A surface that mixes nonpolar side chains, exposed backbone and charged groups poses a chemical problem: a binder must cover the greasy parts without burying polar atoms that have no partner. The target here was a DUF433 domain-containing protein from the Terrabacteria group, and the binder was an antibody Fv. Every structure and outcome below was a computed prediction, not a laboratory measurement.

Target sequence: MKLPEAPELVREIVGEHPYDYYPLGQFVVIAPGVCGGRPTFKYTRLEVSAVLSLLSEGRSIDEVAAAYAMSNLRQEAIREALRLADEALTHPRLND

Starting design: VH: EVQLQQSGPELVKPGASVKISCKASGYTFTNHAINWVKQSHGKNLEWIGLINPSNDVIRYNQKFKGKATLTVDKSSRTAYMELLSLTSEDSAVYYCARPYPKQTYLDVWGAGTTVTVSS VL: DIQMTQTTSSLSASLGDRVTISCRASQDINDDLHWYQQKPDGTVNLLIFYADELDSGVPSRFSGSGSGTDYSLTISNLEQEDIATYFCQQFYLGTLTFGGGTKLEIK

Predicted complex (target, then binder):
């Protein structure tokens, strides 16, 4: 398999509003029109990059989950984001 | 109807403490965090912190650590904020507010509780 | 911490005017910016969330715009009931901060 197939668009209604997204995992998605199409945590406008930025500053996973308690960010979601970043970093584009 | 009903005004002496309440109705209490906001001089809004009853996580603005203590009672659907070692600087209106689930905007606010610290 | 600046602390305008209230963040907050109206009696209501999305029941004369660090709230066709203080708010990096508020008066 050369590259994983692109995820299919999922369409939901959340609180009477449409919510369309491409799942990258269980928690991380790309939602069209949200954050310029950058990865976010599902049902939020919280960017994965913001979470990774806090981790890179030395915060623990527990501290980051607590920082985004209002968004109900779970430790499992943060670990998924780290796995996705690892895959992206260690599986570079095929243009080398 | 979704409501956050706050306790009445408090007149307290310096050095005392006060505990104000925010009773939630019309929604599933554990689906939403409760934020507390201080308004000084009818203008400046400062975030005090939040408590999320779904996972028992509490966050404080660093400025209010040691000043404010946030708790919830899930059975009565009530959030509480206790202010310690009161001074005139603590005289303000205090709001509770909830976010829309998993979002960062506060869609429902309480009417506010006025705390007056006088000697 | 991300600082939110509303440079205009008070604003006077006439009925029917179009007014614009500005809010600037100390760094890019990626549209994680919300607007609130506080009436003179202290009642606080959400107007706009995520920079430009109008909350249910809010009159269409209210609109929001902006991106990155610069955001605006516009009220067209100003009405008497719009006398209030308007606050912006962000929560992008886990700390919730408000702008200093802009008090709107009808002259």
């Amino acid at each position: 398999m050369k590259l994983p197939e692109a995820p299919e668009l999922v369409r939901e209604i959340v609180g009477e509003h449409p919510y369309d997204y491409y799942p990258l995992g269980q928690f991380v998605v790309i939602a069209p029109g949200v954050c310029g199409g950058r990865p976010t945590f599902k049902y939020t406008r919280l960017e994965v990059s913001a979470v990774l930025s806090l981790l890179s500053e030395g915060r623990s996973i527990d501290e980051v989950a607590a920082a985004y308690a209002m968004s109900n960010l779970r430790q499992e979601a943060i670990r998924e984001a780290l796995r996705l970043a690892d895959e992206a970093l260690t599986h570079p584009r095929l243009n080398d | 109807e979704v409501q956050l009903q706050q306790s009445g005004p408090e007149l307290v002496k310096p050095g005392a403490s006060v505990k104000i309440s925010c009773k939630a109705s019309g929604y599933t209490f554990t689906n939403h965090a409760i934020n507390w906001v201080k308004q000084s001089h009818g203008k400046n809004l400062e975030w005090i912190g939040l408590i999320n009853p779904s996972n028992d996580v509490i966050r404080y603005n660093q400025k209010f650590k040691g000043k404010a203590t946030l708790t919830v009672d899930k059975s009565s659907r009530t959030a509480y904020m206790e202010l310690l070692s009161l001074t005139s600087e603590d005289s303000a209106v205090y709001y509770c507010a909830r976010p829309y689930p998993k979002q960062t905007y506060l869609d429902v606010w309480g009417a506010g509780t006025t705390v007056t610290v006088s000697s | 911490d991300i600082q939110m600046t509303q440079t205009t602390s008070s604003l006077s305008a006439s009925l029917g005017d179009r007014v614009t209230i500005s809010c600037r963040a100390s760094q890019d907050i990626n549209d994680d910016l919300h607007w609130y109206q506080q009436k003179p009696d202290g009642t606080v209501n959400l107007l706009i969330f995520y920079a430009d999305e109008l909350d249910s029941g809010v009159p269409s004369r209210f609109s929001g715009s902006g991106s990155g660090t610069d955001y605006s709230l516009t009220i067209s066709n100003l009405e008497q009931e719009d006398i209030a203080t308007y606050f912006c708010q962000q929560f992008y990096l886990g700390t919730l901060t408000f702008g200093g508020g802009t008090k709107l008066e009808i002259k």

Residues are numbered sequentially along each chain. Each variant was compared with the baseline, the best design up to that point.

Heavy-chain S54D, in CDR-H2, was predicted to bind the target more tightly. Serine had hydrogen-bonded to the target's N72, whereas aspartate only grazed it, so the contacts did not explain the gain. The variant became the baseline.

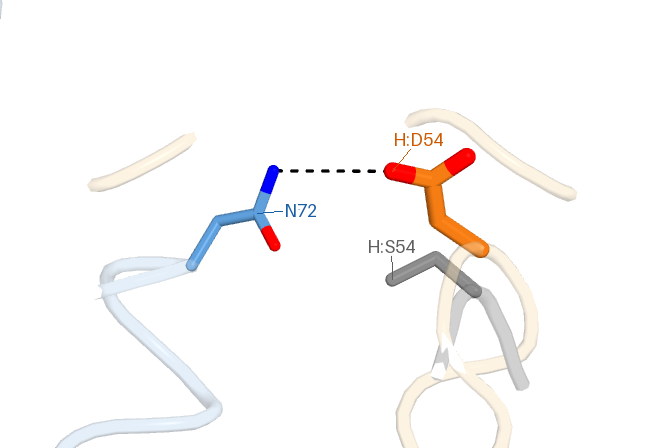
Heavy-chain S54D is shown beside target N72, with the old side chain gray, the new one orange and target residues blue. Here and below, any dashes link polar atoms that lie close in one sampled model; some don't hold up in repeat predictions, and the text doesn't count them.

Heavy-chain K102G, in CDR-H3, was expected to leave affinity about the same. Lysine had packed against target Y43 and S71, while glycine barely reached them. New hydrogen bonds, from heavy-chain N52 to target N72 and heavy-chain Y100 to the target's V14 backbone, may have offset this and other losses. The baseline stood.

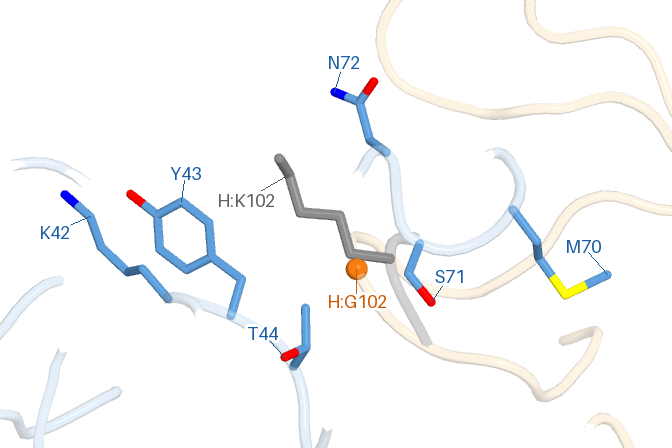
Heavy-chain K102G is shown with target Y43, T44, S71 and N72.

For neighboring heavy-chain Q103A, the prediction was a large loss in affinity. Glutamine had hydrogen-bonded to the target's Y43 backbone, which a methyl side chain cannot do. That bond may have steadied this version of the loop, but the variant had no reliable placement on the target and was dropped.

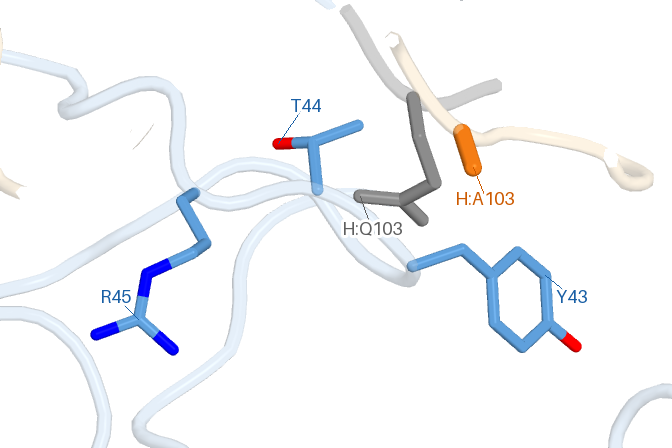
Heavy-chain Q103A is shown with target Y43, T44 and R45.

Heavy-chain N52D with light-chain Y50V/E53M was modelled as greatly weakening the interface. Heavy-chain N52 had hydrogen-bonded to the target's A69 backbone, while light-chain Y50 packed on target R45 and light-chain E53 formed a salt bridge with it. Aspartate lacks asparagine's donor, valine is short and methionine is uncharged. Any of these could have mattered, and the binding geometry became uncertain. None was kept.

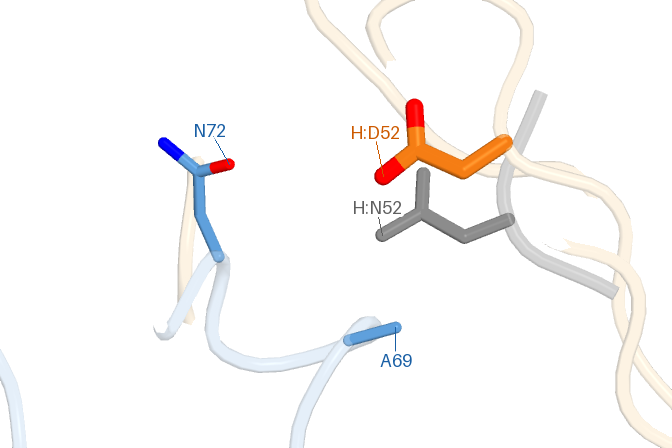
Heavy-chain N52D is shown with target A69 and N72.

With heavy-chain N35L/L106A and light-chain L96T, the binder was predicted to bind less tightly. All three original residues had lightly touched target M70. Reshaping its surroundings may have spoiled the fit, though no trustworthy structure emerged to show how. The variant was set aside.

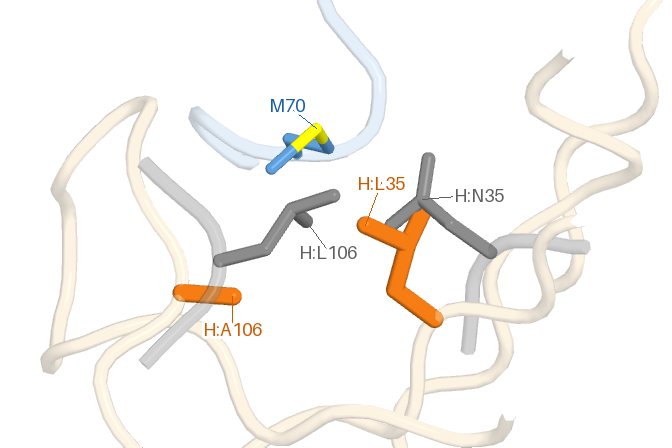
Heavy-chain N35L/L106A is shown around target M70.

The affinity of heavy-chain P101L was estimated to be higher than the baseline's. Proline had made no steady contact from this CDR-H3 position, but leucine packed on target V14, and heavy-chain L50 also reached target A69. Covering more nonpolar surface plausibly helped, and the replacement was carried forward.

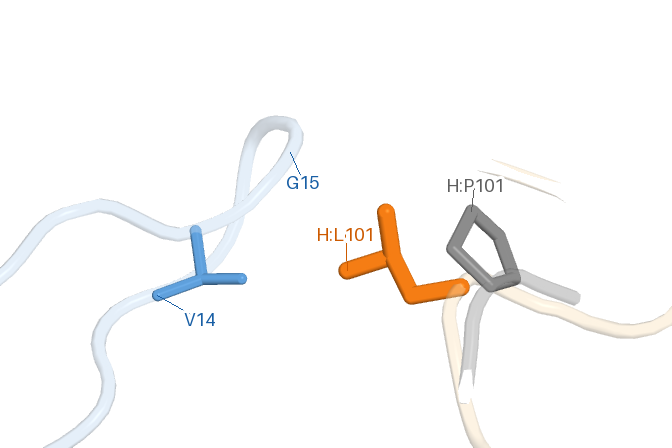
Heavy-chain P101L is shown with target V14 and G15.

Heavy-chain P99I/K102T was predicted to bind more loosely. Isoleucine packed on target M70 as proline had, and threonine kept the backbone bond to target S71 while adding a bond to the target's Y43 backbone. However, heavy-chain D54 and N55 both lost hydrogen bonds to target N72, suggesting that a local gain cost the neighboring loop its grip. The baseline stayed.

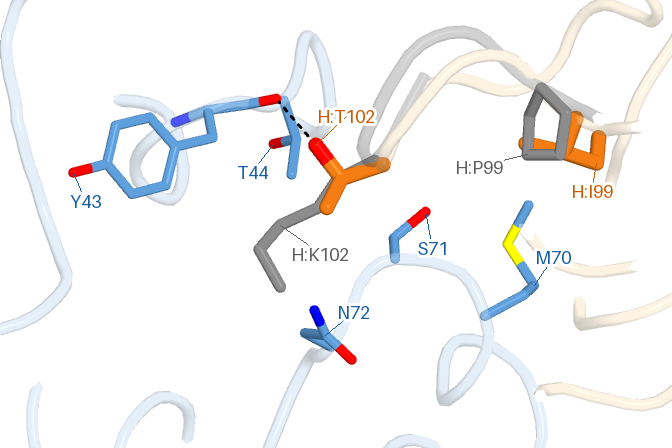
Heavy-chain P99I/K102T is shown with target Y43, M70, S71 and N72.

Heavy-chain N55Q/Y100R/K102G was expected to raise affinity. Glutamine gave up the hydrogen bond to target N72, arginine lost tyrosine's contacts with target V14 and H17, and glycine retained only the backbone bond to target S71. Elsewhere, heavy-chain N35 packed on target M70, heavy-chain N52 bonded to target N72, and heavy-chain L101 met target Y43. The loops may have settled into a better fit, although no single replacement could take the credit. All three entered the baseline.

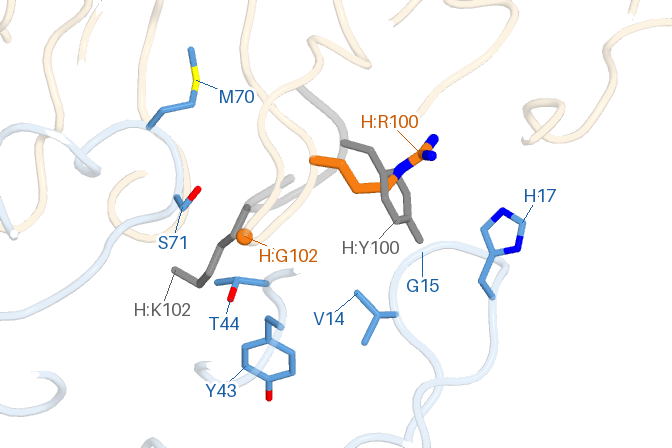
Heavy-chain Y100R/K102G is shown with target V14, H17, Y43 and S71.

Heavy-chain V57I/Q103A gave a predicted gain in affinity. Isoleucine covered target A66 and A69 as valine had. Alanine lost glutamine's bond to target Y43, but its backbone bonded to target S71. Heavy-chain D54 also bonded to target N72, and heavy-chain R100 packed on target V14 and G15. Q103A alone had fared badly earlier, so its effect probably depended on context, perhaps the flexible glycine now beside it. Both replacements were kept.

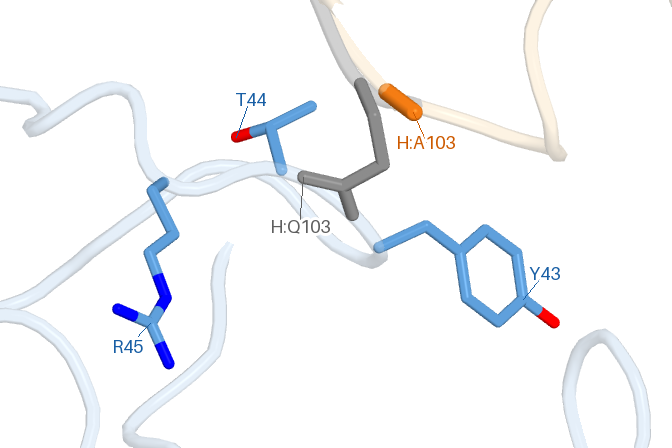
Heavy-chain Q103A is shown with target Y43, T44 and R45.

Heavy-chain Y105E with light-chain F49W/G94P was modelled as weakening the interface. Glutamate lost tyrosine's faint contact with target M70, while tryptophan packed on target H17 as phenylalanine had. Proline, which has no backbone NH, exchanged glycine's backbone bond with target A67 for packing. Heavy-chain R100 also left target V14 and G15. The cause could not be isolated, and the set was discarded.

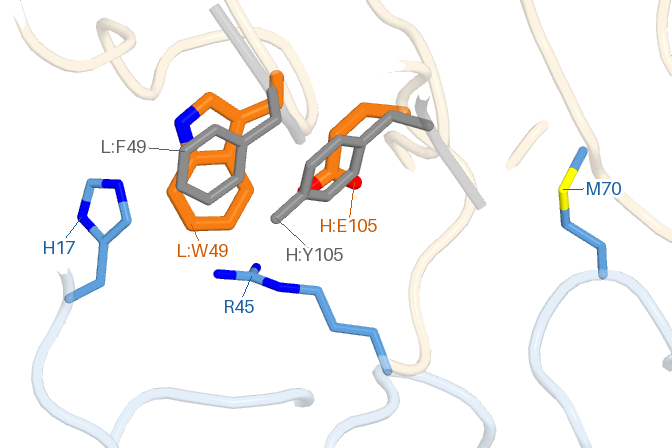
Light-chain F49W and heavy-chain Y105E are shown with target H17, R45 and M70.

With light-chain Y50E, in CDR-L2, predicted binding was looser. Glutamate still packed on target R45 and formed a salt bridge with it, but light-chain E53 lost its own. The two acids apparently competed for one arginine, so the aromatic ring was sacrificed with no net gain in ion pairs. Tyrosine stayed.

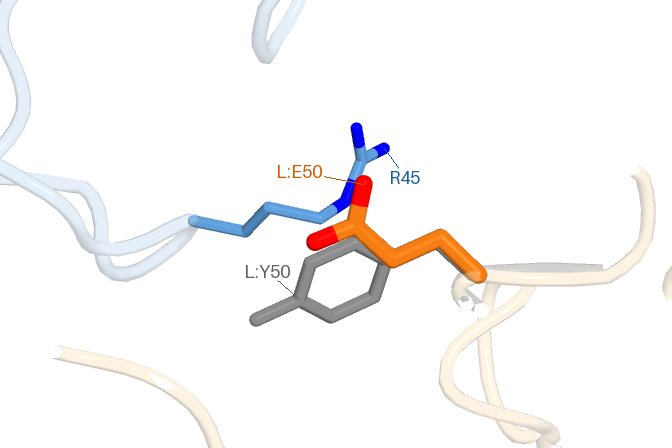
Light-chain Y50E is shown beside target R45.

The affinity of heavy-chain G102Y was estimated to be lower than the baseline's. Tyrosine packed on target Y43, but the backbone bond to target S71 disappeared, as did the contacts of heavy-chain D54 with target N72. Since lysine had been tolerated in an earlier loop, the trouble was perhaps this bulky ring in the remodelled one. Glycine was retained.

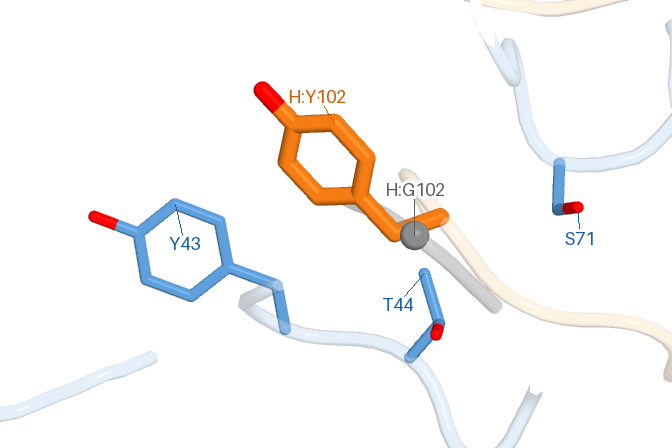
Heavy-chain G102Y is shown with target Y43, T44 and S71.

Heavy-chain D54W/R100S was predicted to bind more loosely. By now aspartate both hydrogen-bonded to target N72 and formed a salt bridge with target R74, whereas tryptophan merely packed on R74. Serine lost arginine's packing on target V14 and G15, and heavy-chain A103 lost its bond to target S71. Either replacement could have been responsible, and neither was adopted.

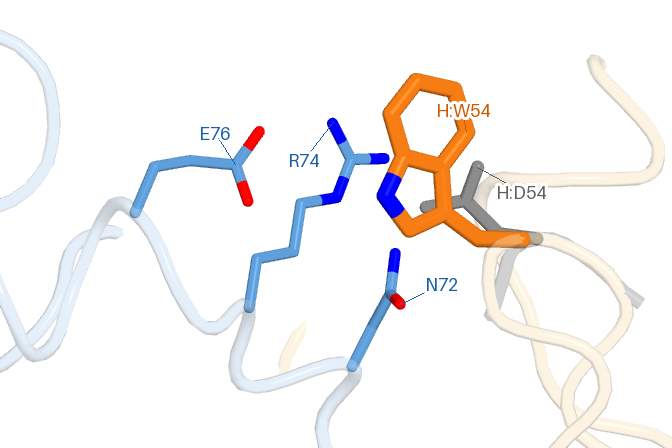
Heavy-chain D54W is shown with target N72, R74 and E76.

Light-chain E53D was expected to leave affinity essentially intact. The shorter acid kept the salt bridge with target R45, suggesting that charge mattered more than reach. The baseline was unchanged.

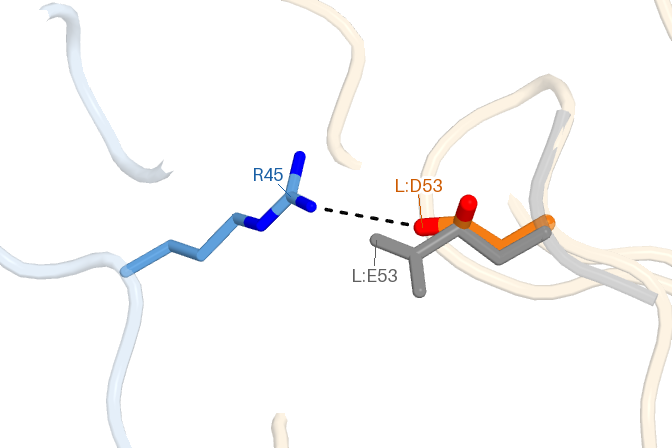
Light-chain E53D is shown beside target R45.

For light-chain G94H, in CDR-L3, the prediction was no clear change in affinity. Histidine lost the backbone bond with target A67 but packed on target A67 and Y68 and hydrogen-bonded to the latter, while light-chain F91 left that tyrosine. The exchange seemed roughly even, and glycine stayed.

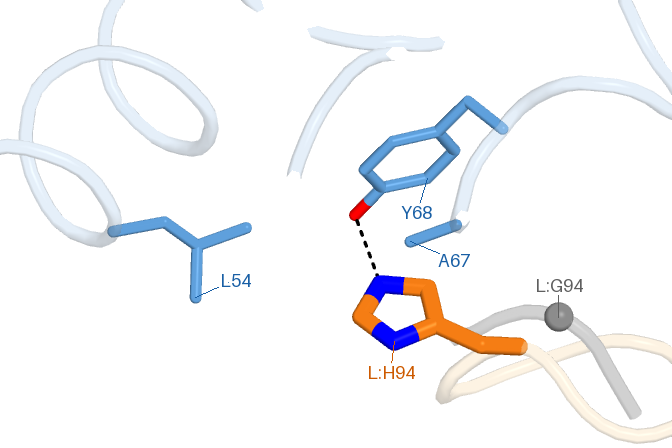
Light-chain G94H is shown with target L54, A67 and Y68.

The best design overall carried heavy-chain S54D/N55Q/V57I/Y100R/P101L/K102G/Q103A and the original light chain. Its interface was modelled with confidence, and its predicted binding was far better than that of the starting design.

Final design: VH: EVQLQQSGPELVKPGASVKISCKASGYTFTNHAINWVKQSHGKNLEWIGLINPDQDIIRYNQKFKGKATLTVDKSSRTAYMELLSLTSEDSAVYYCARPRLGATYLDVWGAGTTVTVSS VL: DIQMTQTTSSLSASLGDRVTISCRASQDINDDLHWYQQKPDGTVNLLIFYADELDSGVPSRFSGSGSGTDYSLTISNLEQEDIATYFCQQFYLGTLTFGGGTKLEIK

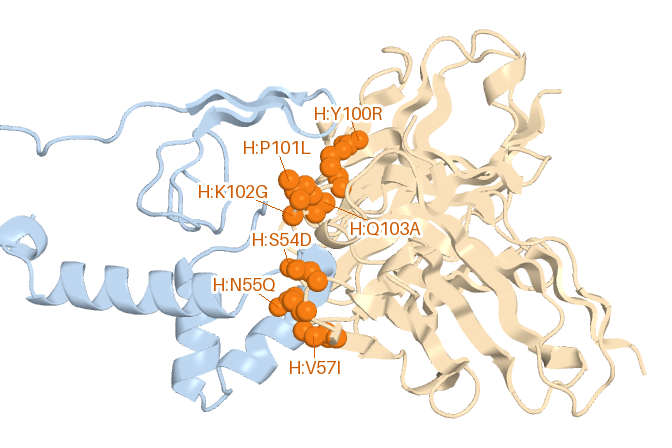
The final complex is shown with the target pale blue, the binder pale orange and the changed side chains as orange spheres.

The predictions favored a largely nonpolar enclosure for target M70, formed by heavy-chain N35, L50, P99 and L106 and light-chain F91 and L96. They also favored aliphatic side chains at heavy-chain 57, over target A66 and A69, and at heavy-chain 101, near target V14 and Y43. Small residues at heavy-chain 102 and 103, taken together, let the backbone bond to target S71.

Around this core, the favored partners were polar: heavy-chain N52 and D54 for target N72, with the same aspartate pairing with target R74. Target R45 was best served by an aromatic ring at light-chain 50 and an acid of either length at light-chain 53. The predictions argued against a second acid competing for R45, a bulky ring at heavy-chain 102, wholesale changes around target M70, and trimming heavy-chain Q103 in the original loop.